Biochemist: The target is RTX toxin-activating lysine-acyltransferase.

Target sequence: MNSSNQNLIQIIAPNIYQDTAWNESEVLGYTMWLWNRNPNYRNAAISSALEALLPIIKSKNFILLIKNNRPLGYLNWAYLNKEEEWQYLNKMKSYLNFVQCNEKDETKRLWLLSFFCPFGLNEVLLMKSICKKVLKNNLCFFGYHKSKAKPVIKTVQC

Starting minibinder: DEEFNDEELTEERIIQILLYMLYEFDGLEEDYLKLKKEGKTDREILRILRKKYFKSPEEFKKFLN

This is the structural model for those sequences.
């Protein structure tokens, strides 16, 4: 038993763990801290960061993972119908339009939009396992690009 | 295979490539964790898993595009 060190895991996911207190300013601080760890994001204007992060936080459809009092990563999702999925994959509307698709219904599927983890693959794998736990019993869709090629669509049964 | 040179890849790029492989190959997570427990670096792990999951450097380069 590892008695000298404990792995303290905190999960903030307001629309899933609704009985847990949370704070928007704290989440913003953690997500800004995470952006600062990535060279491609650390030099973003404050206004640009807030325009990207505040809608995610206001949607409440996110997971923020904190390990040993340090933010490890976040992800968010939205509920998209077929037309919105096409628009999202082809970048036909701004990201904000999709983050605001908050309402779950029978015509919409759960799409993972952002997955931000600026550390190593071990931390990515922990984020993946947490996502499966938090979104248990959901079929989740996501896309990714390897280069300029068309996006690859994948599913994860959580 | 000596034709693929990973010396000029940044650590960030190596992690990104391993993530793409994680999305595409069942069993890669288990392989990665085993090699990590053996003390191997992400660069060493990429070398090993590229050879395990791809038949040639050409197949691997296509995967990256």
């Amino acid at each position: 038993m590892n008695s000298s060190n404990q792995n303290l895991i905190q999960i903030i996911a307001p629309n899933i763990y609704q009985d847990t207190a949370w704070n928007e300013s704290e989440v913003l601080g953690y997500t800004m801290w995470l952006w600062n760890r990535n060279p491609n994001y650390r030099n973003a204007a404050i206004s640009s960061a807030l325009e990207a992060l505040l809608p995610i936080i206001k949607s409440k459809n996110f997971i923020l993972l904190i390990k040993n009092n340090r933010p490890l990563g976040y992800l968010n999702w939205a509920y998209l119908n077929k037309e919105e999925e096409w628009q999202y994959l082809n970048k036909m509307k701004s990201y904000l339009n999709f983050v605001q698709c908050n309402e779950k219904d029978e015509t919409k599927r759960l799409w993972l939009l952002s997955f931000f983890c600026p550390f190593g693959l071990n931390e990515v794998l922990l984020m993946k396992s947490i996502c499966k736990k938090v979104l248990k019993n959901n079929l989740c869709f996501f896309g990714y690009h390897k280069s300029k090629a068309k996006p690859v669509i994948k599913t994860v049964q959580c | 295979d000596e034709e693929f040179n990973d010396e000029e890849l940044t650590e960030e790029r190596i992690i990104q490539i391993l993530l793409y492989m994680l999305y595409e190959f069942d069993g890669l997570e288990e392989d990665y964790l085993k090699l990590k427990k053996e003390g191997k670096t992400d660069r060493e792990i990429l070398r090993i898993l590229r050879k395990k999951y791809f038949k040639s450097p050409e197949e691997f380069k296509k995967f990256l595009n």

Structural biologist: All the structures and binding effects we discuss are computed predictions, not laboratory measurements.

Biochemist: The first step mutates the binder with L19M/F63E. What happens?

Structural biologist: Leu19 rests against target Leu121, and Phe63 makes a backbone hydrogen bond to target Lys146. The pair scores below the starting design, which remains the baseline. The variant has no reliable placement, and neither mutation can be singled out.

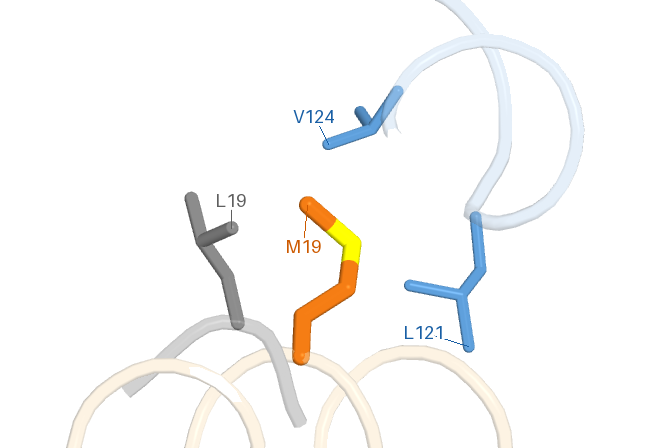
L19M near target Leu121 and Val124, with the old side chain gray, the new one orange and target residues blue. The close-ups each come from a single predicted structure, whose polar contacts are dashed; the text follows the consensus of the predictions, so the two can differ.

Biochemist: What about I15M/Y32R?

Structural biologist: Ile15 grazes target Phe119 and Leu121, while Tyr32 lies against target Leu121 and Leu125. The variant is predicted to bind worse, and its position is uncertain. Charged arginine may suit those leucines poorly, though the methionine could also contribute.

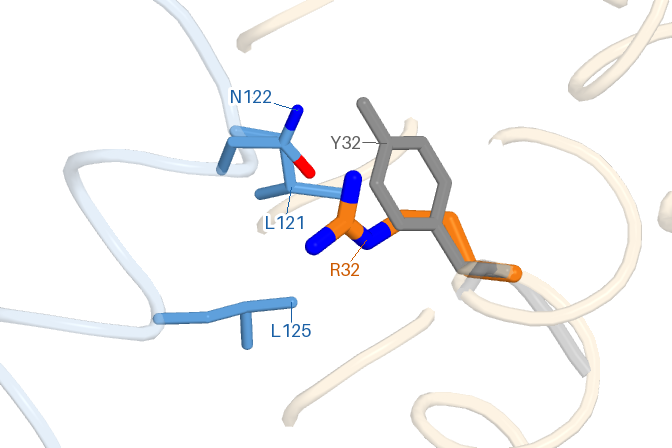
Y32R overlaid on the earlier pose, beside target Leu121, Asn122 and Leu125.

Biochemist: And F63T/N65S?

Structural biologist: Phe63 has its backbone bond to target Lys146, and Asn65 brushes target Lys146, Ser147 and Ala149. This step scores below the baseline. No dependable complex emerges to explain why.

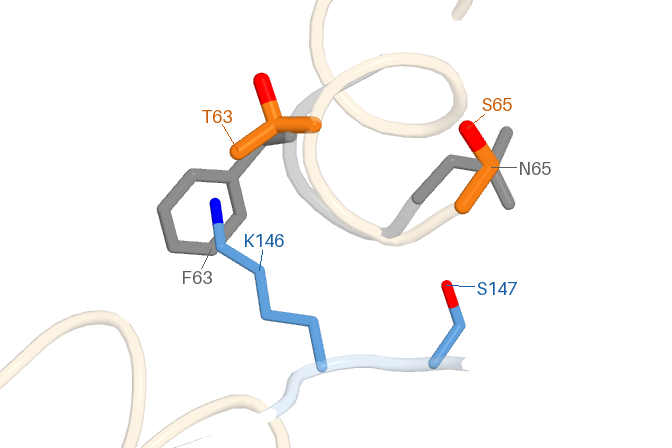
F63T/N65S overlaid on the earlier pose, near target Lys146 and Ser147.

Biochemist: What does Y23I/E24D do?

Structural biologist: In the binder's first helix, Tyr23 contacts target strand residues Phe142 and Tyr144. Glu24 hydrogen-bonds to that tyrosine and forms a salt bridge with target Lys154. Together the mutations are predicted to strengthen binding, and both enter the baseline. Ile23 keeps both aromatic contacts and adds Lys154, while Asp24 lies against Tyr144 and pairs with target Lys146 and Lys154. Binder Leu19 also gains target Val124. Smaller side chains may let the helix settle closer.

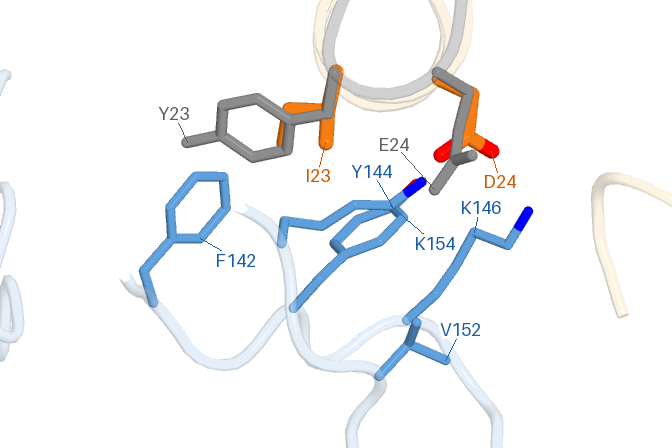
Y23I/E24D among target Phe142, Tyr144, Lys146 and Lys154.

Biochemist: How does E29R fare?

Structural biologist: Glu29, in the second helix, touches target Leu125 and forms a salt bridge with target Lys128. Arginine scores far below the baseline, leaving no trustworthy arrangement. It probably repels the lysine that glutamate attracts.

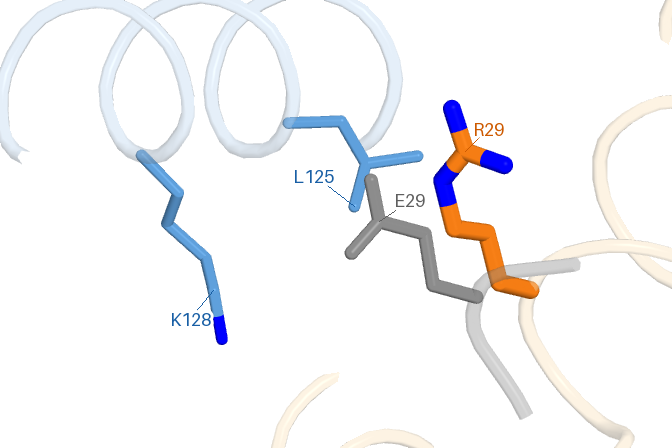
E29R beside target Leu125 and Lys128.

Biochemist: And I23W?

Structural biologist: Ile23 nestles against target Phe142, Tyr144 and Lys154. Tryptophan is predicted to weaken binding greatly. The binder cannot be placed reliably, perhaps because the double ring is too bulky here.

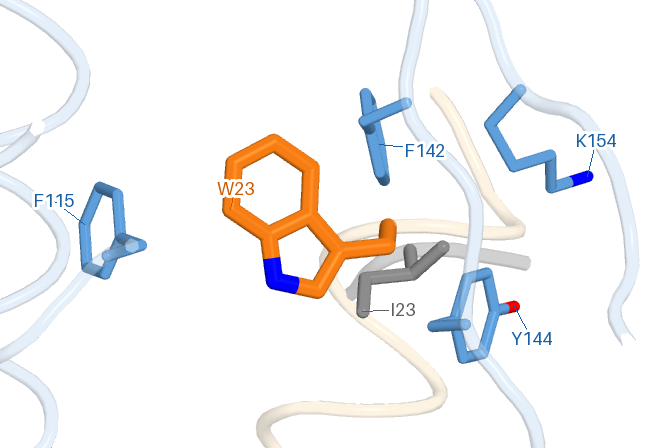
I23W among target Phe115, Phe142, Tyr144 and Lys154.

Biochemist: What comes of D24Y/F63R?

Structural biologist: Asp24 contacts target Tyr144 and pairs with target Lys146 and Lys154; Phe63 has its backbone bond to Lys146. This variant is predicted to bind much worse, with no clear docking position. Removing an acid and adding a positive charge near lysines could both hurt.

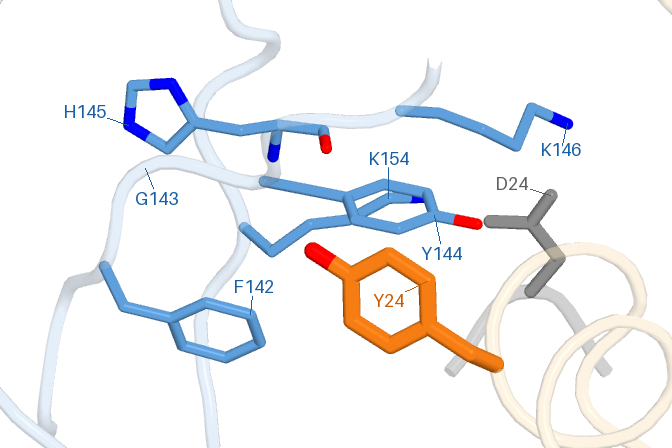
D24Y overlaid on the earlier pose, near target Tyr144, Lys146 and Lys154.

Biochemist: What about D1E/Y20F?

Structural biologist: Asp1 has no lasting target contact. Tyr20 leans on target Tyr144 and Lys146, with a backbone hydrogen bond to the former. The pair scores about level with the baseline and is not kept. Glu1 stays unengaged, and Phe20 retains the packing without the hydrogen bond, suggesting that the ring matters more than the hydroxyl.

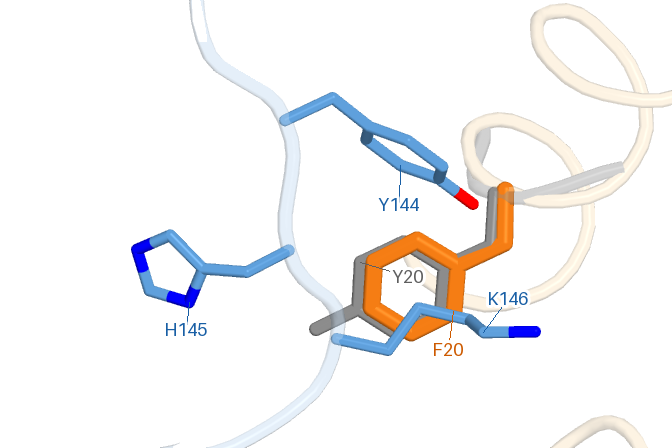
Y20F beside target Tyr144, His145 and Lys146.

Biochemist: And E29D?

Structural biologist: Glu29 meets target Leu125 and Lys128. Predicted binding is essentially unchanged, so glutamate stays. Aspartate touches the leucine but loses the salt bridge. A negative charge near the lysine may be enough without direct pairing.

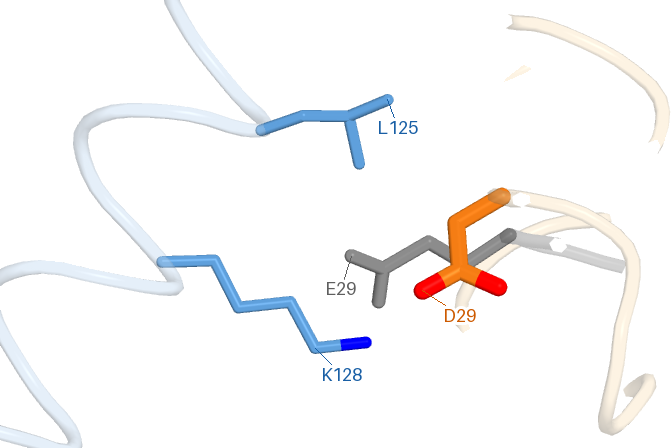
E29D beside target Leu125 and Lys128.

Biochemist: How does Y20Q/N65Q compare?

Structural biologist: Tyr20 sits against target Tyr144 and Lys146, and in this baseline Asn65 makes a backbone hydrogen bond to target Ser147. The step is predicted to weaken binding sharply and yields no credible complex. Losing the aromatic ring is a plausible cause, although the mutations are not separated.

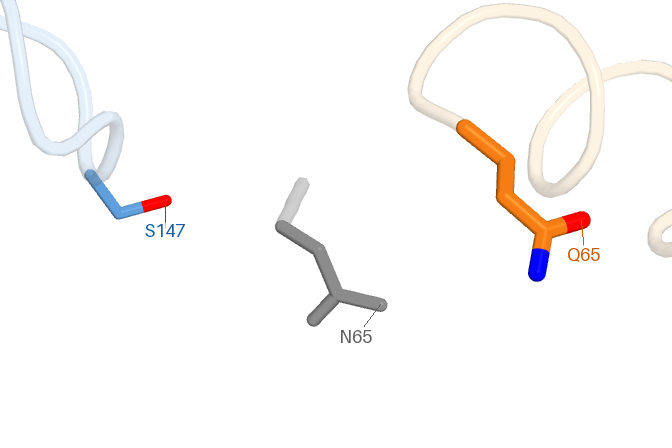
N65Q overlaid on the earlier pose, near target Ser147.

Biochemist: What does L19A do?

Structural biologist: Leu19 contacts Leu121 and Val124 on a target helix. With alanine, the design scores far below the baseline and has no well-defined placement. A methyl group is probably too small to cover that hydrophobic patch.

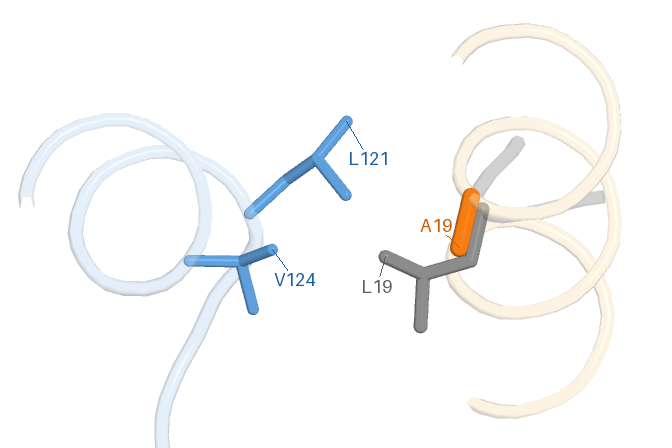
L19A facing target Leu121 and Val124.

Biochemist: And L19R/I23A?

Structural biologist: Leu19 covers that same patch, while Ile23 meets target Phe142, Tyr144 and Lys154. The variant is predicted to bind worse. Arg19 keeps leucine's contacts and hydrogen-bonds to the backbone of target Cys117, but Ala23 retains only Tyr144. Arginine's long stem may partly replace leucine, while alanine's lost packing may be costly.

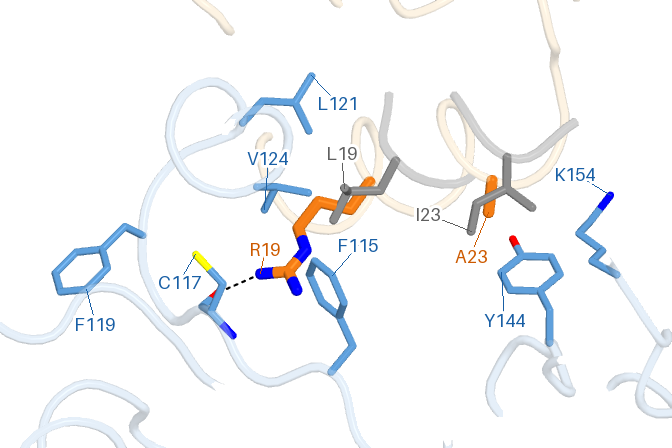
L19R/I23A with target Cys117, Leu121, Val124, Tyr144 and Lys154.

Biochemist: What happens with E2D/K36H?

Structural biologist: Glu2 has no steady partner, and Lys36, in the second helix, only skims target Asn122. The pair scores above the baseline and replaces it. Asp2 remains free, while His36 settles against Asn122. Binder Tyr32 now contacts that asparagine and hydrogen-bonds to its backbone, and binder Ile15 reaches target Gly120. Meanwhile, Ile23 loses target Phe142, and Asp24 loses its salt bridge to target Lys154. The closer fit around Asn122 may explain the gain, but neither mutation appears alone.

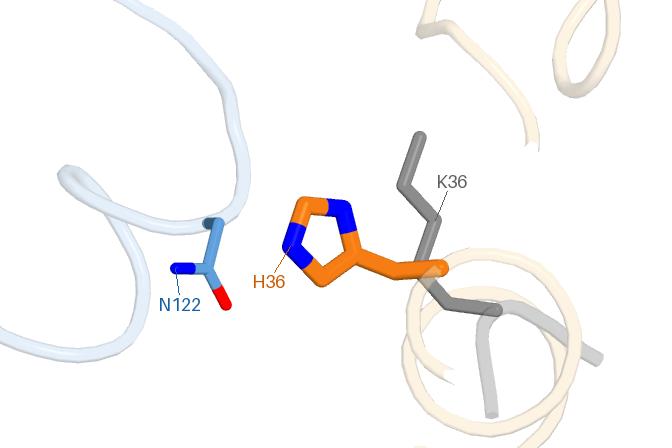
K36H beside target Asn122.

Biochemist: How about I15V?

Structural biologist: Ile15, in the first helix, lies against Gly120 in a target loop. Valine is predicted to bind better and is carried forward. It touches the same glycine, so the contacts do not explain the gain.

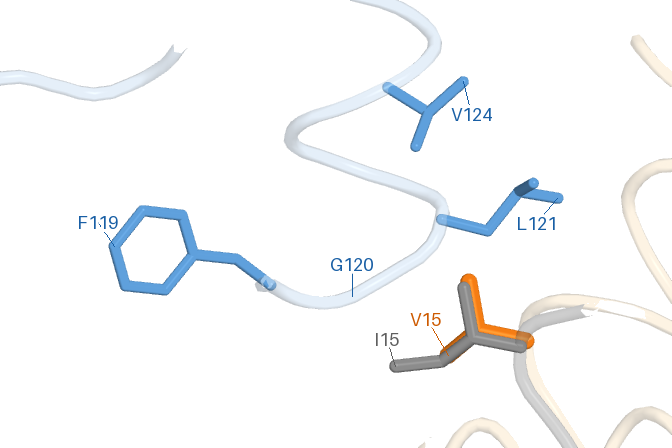
I15V near target Phe119, Gly120, Leu121 and Val124.

Biochemist: And E29V?

Structural biologist: Glu29 still touches target Leu125 and pairs with target Lys128. This mutation scores far below the baseline. Val29 keeps the leucine contact without the salt bridge, and binder Leu33 loses its hold on Leu125. Since aspartate is tolerated, the missing negative charge is a likely cause; valine also tends to suit helices poorly.

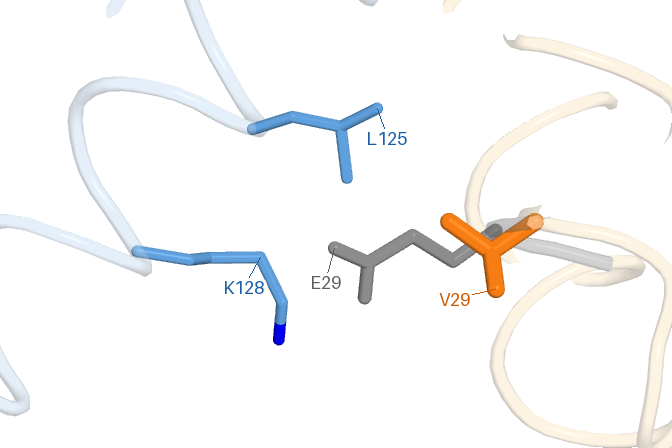
E29V beside target Leu125 and Lys128.

Biochemist: What does V15A/D24F do?

Structural biologist: Val15 touches target Gly120. Asp24 contacts and hydrogen-bonds to target Tyr144 and pairs with target Lys146. Binding is predicted to weaken greatly, with no reliable bound arrangement. Phenylalanine cannot make those polar interactions, which may be responsible, though alanine could lose packing too.

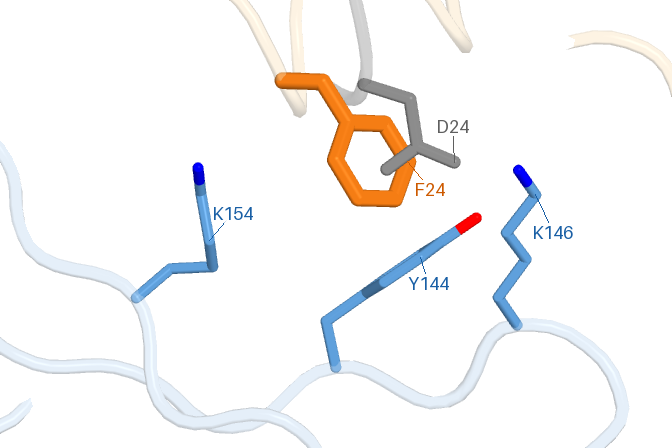
D24F near target Tyr144, Lys146 and Lys154.

Biochemist: And Y20M/I23V?

Structural biologist: Both original residues touch target Tyr144, with Tyr20 also on target Lys146 and Ile23 on target Lys154. The variant is predicted to bind much worse. Val23 keeps its partners, but Met20 holds only Lys146, and binder Asp24 no longer packs against Tyr144. This again suggests a role for the ring at position 20, without isolating it.

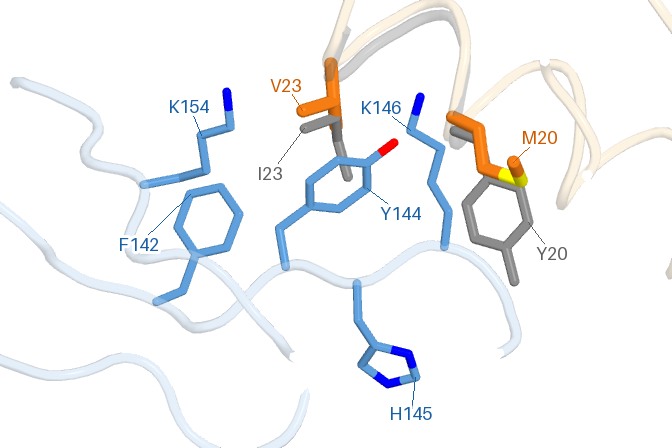
Y20M/I23V among target Phe142, Tyr144, Lys146 and Lys154.

Biochemist: Which design is best overall?

Structural biologist: The one carrying E2D/I15V/Y23I/E24D/K36H. It scores far above the start, and its interface is predicted with confidence.

Its sequence: DDEFNDEELTEERIVQILLYMLIDFDGLEEDYLKLHKEGKTDREILRILRKKYFKSPEEFKKFLN

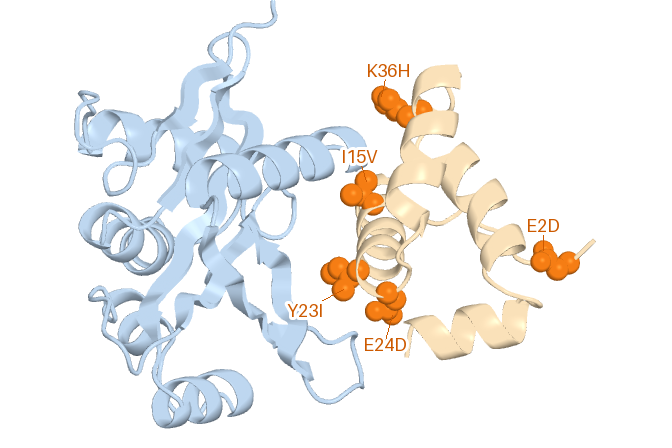
The final complex, with the target pale blue, the binder pale orange and side chains differing from the start as orange spheres.

Biochemist: What does this target want from a binder?

Structural biologist: The predictions favor hydrophobic cover for target Leu121 and Leu125, supplied by binder Leu18, Leu22, Tyr32 and Leu33. Nearby, they favor compact Val15 against target Gly120, and His36 with Tyr32 around target Asn122. In the final model, binder Glu12 also hydrogen-bonds to target Asn38 and Asn40, and binder Asp42 to the backbone of target Leu121.

Around target Tyr144, Lys146 and Lys154, the preferred binder has an aromatic ring at 20, isoleucine at 23 and aspartate at 24, with Phe63 against Lys146, though much of that evidence comes from paired mutations. Binder position 29 is best kept acidic, facing target Lys128.

The predictions argue against arginine or valine at 29, tryptophan at 23 and, less certainly, aromatics at 24. They also disfavor shrinking binder Leu19 to alanine, even though it is not among the final model's main contacts.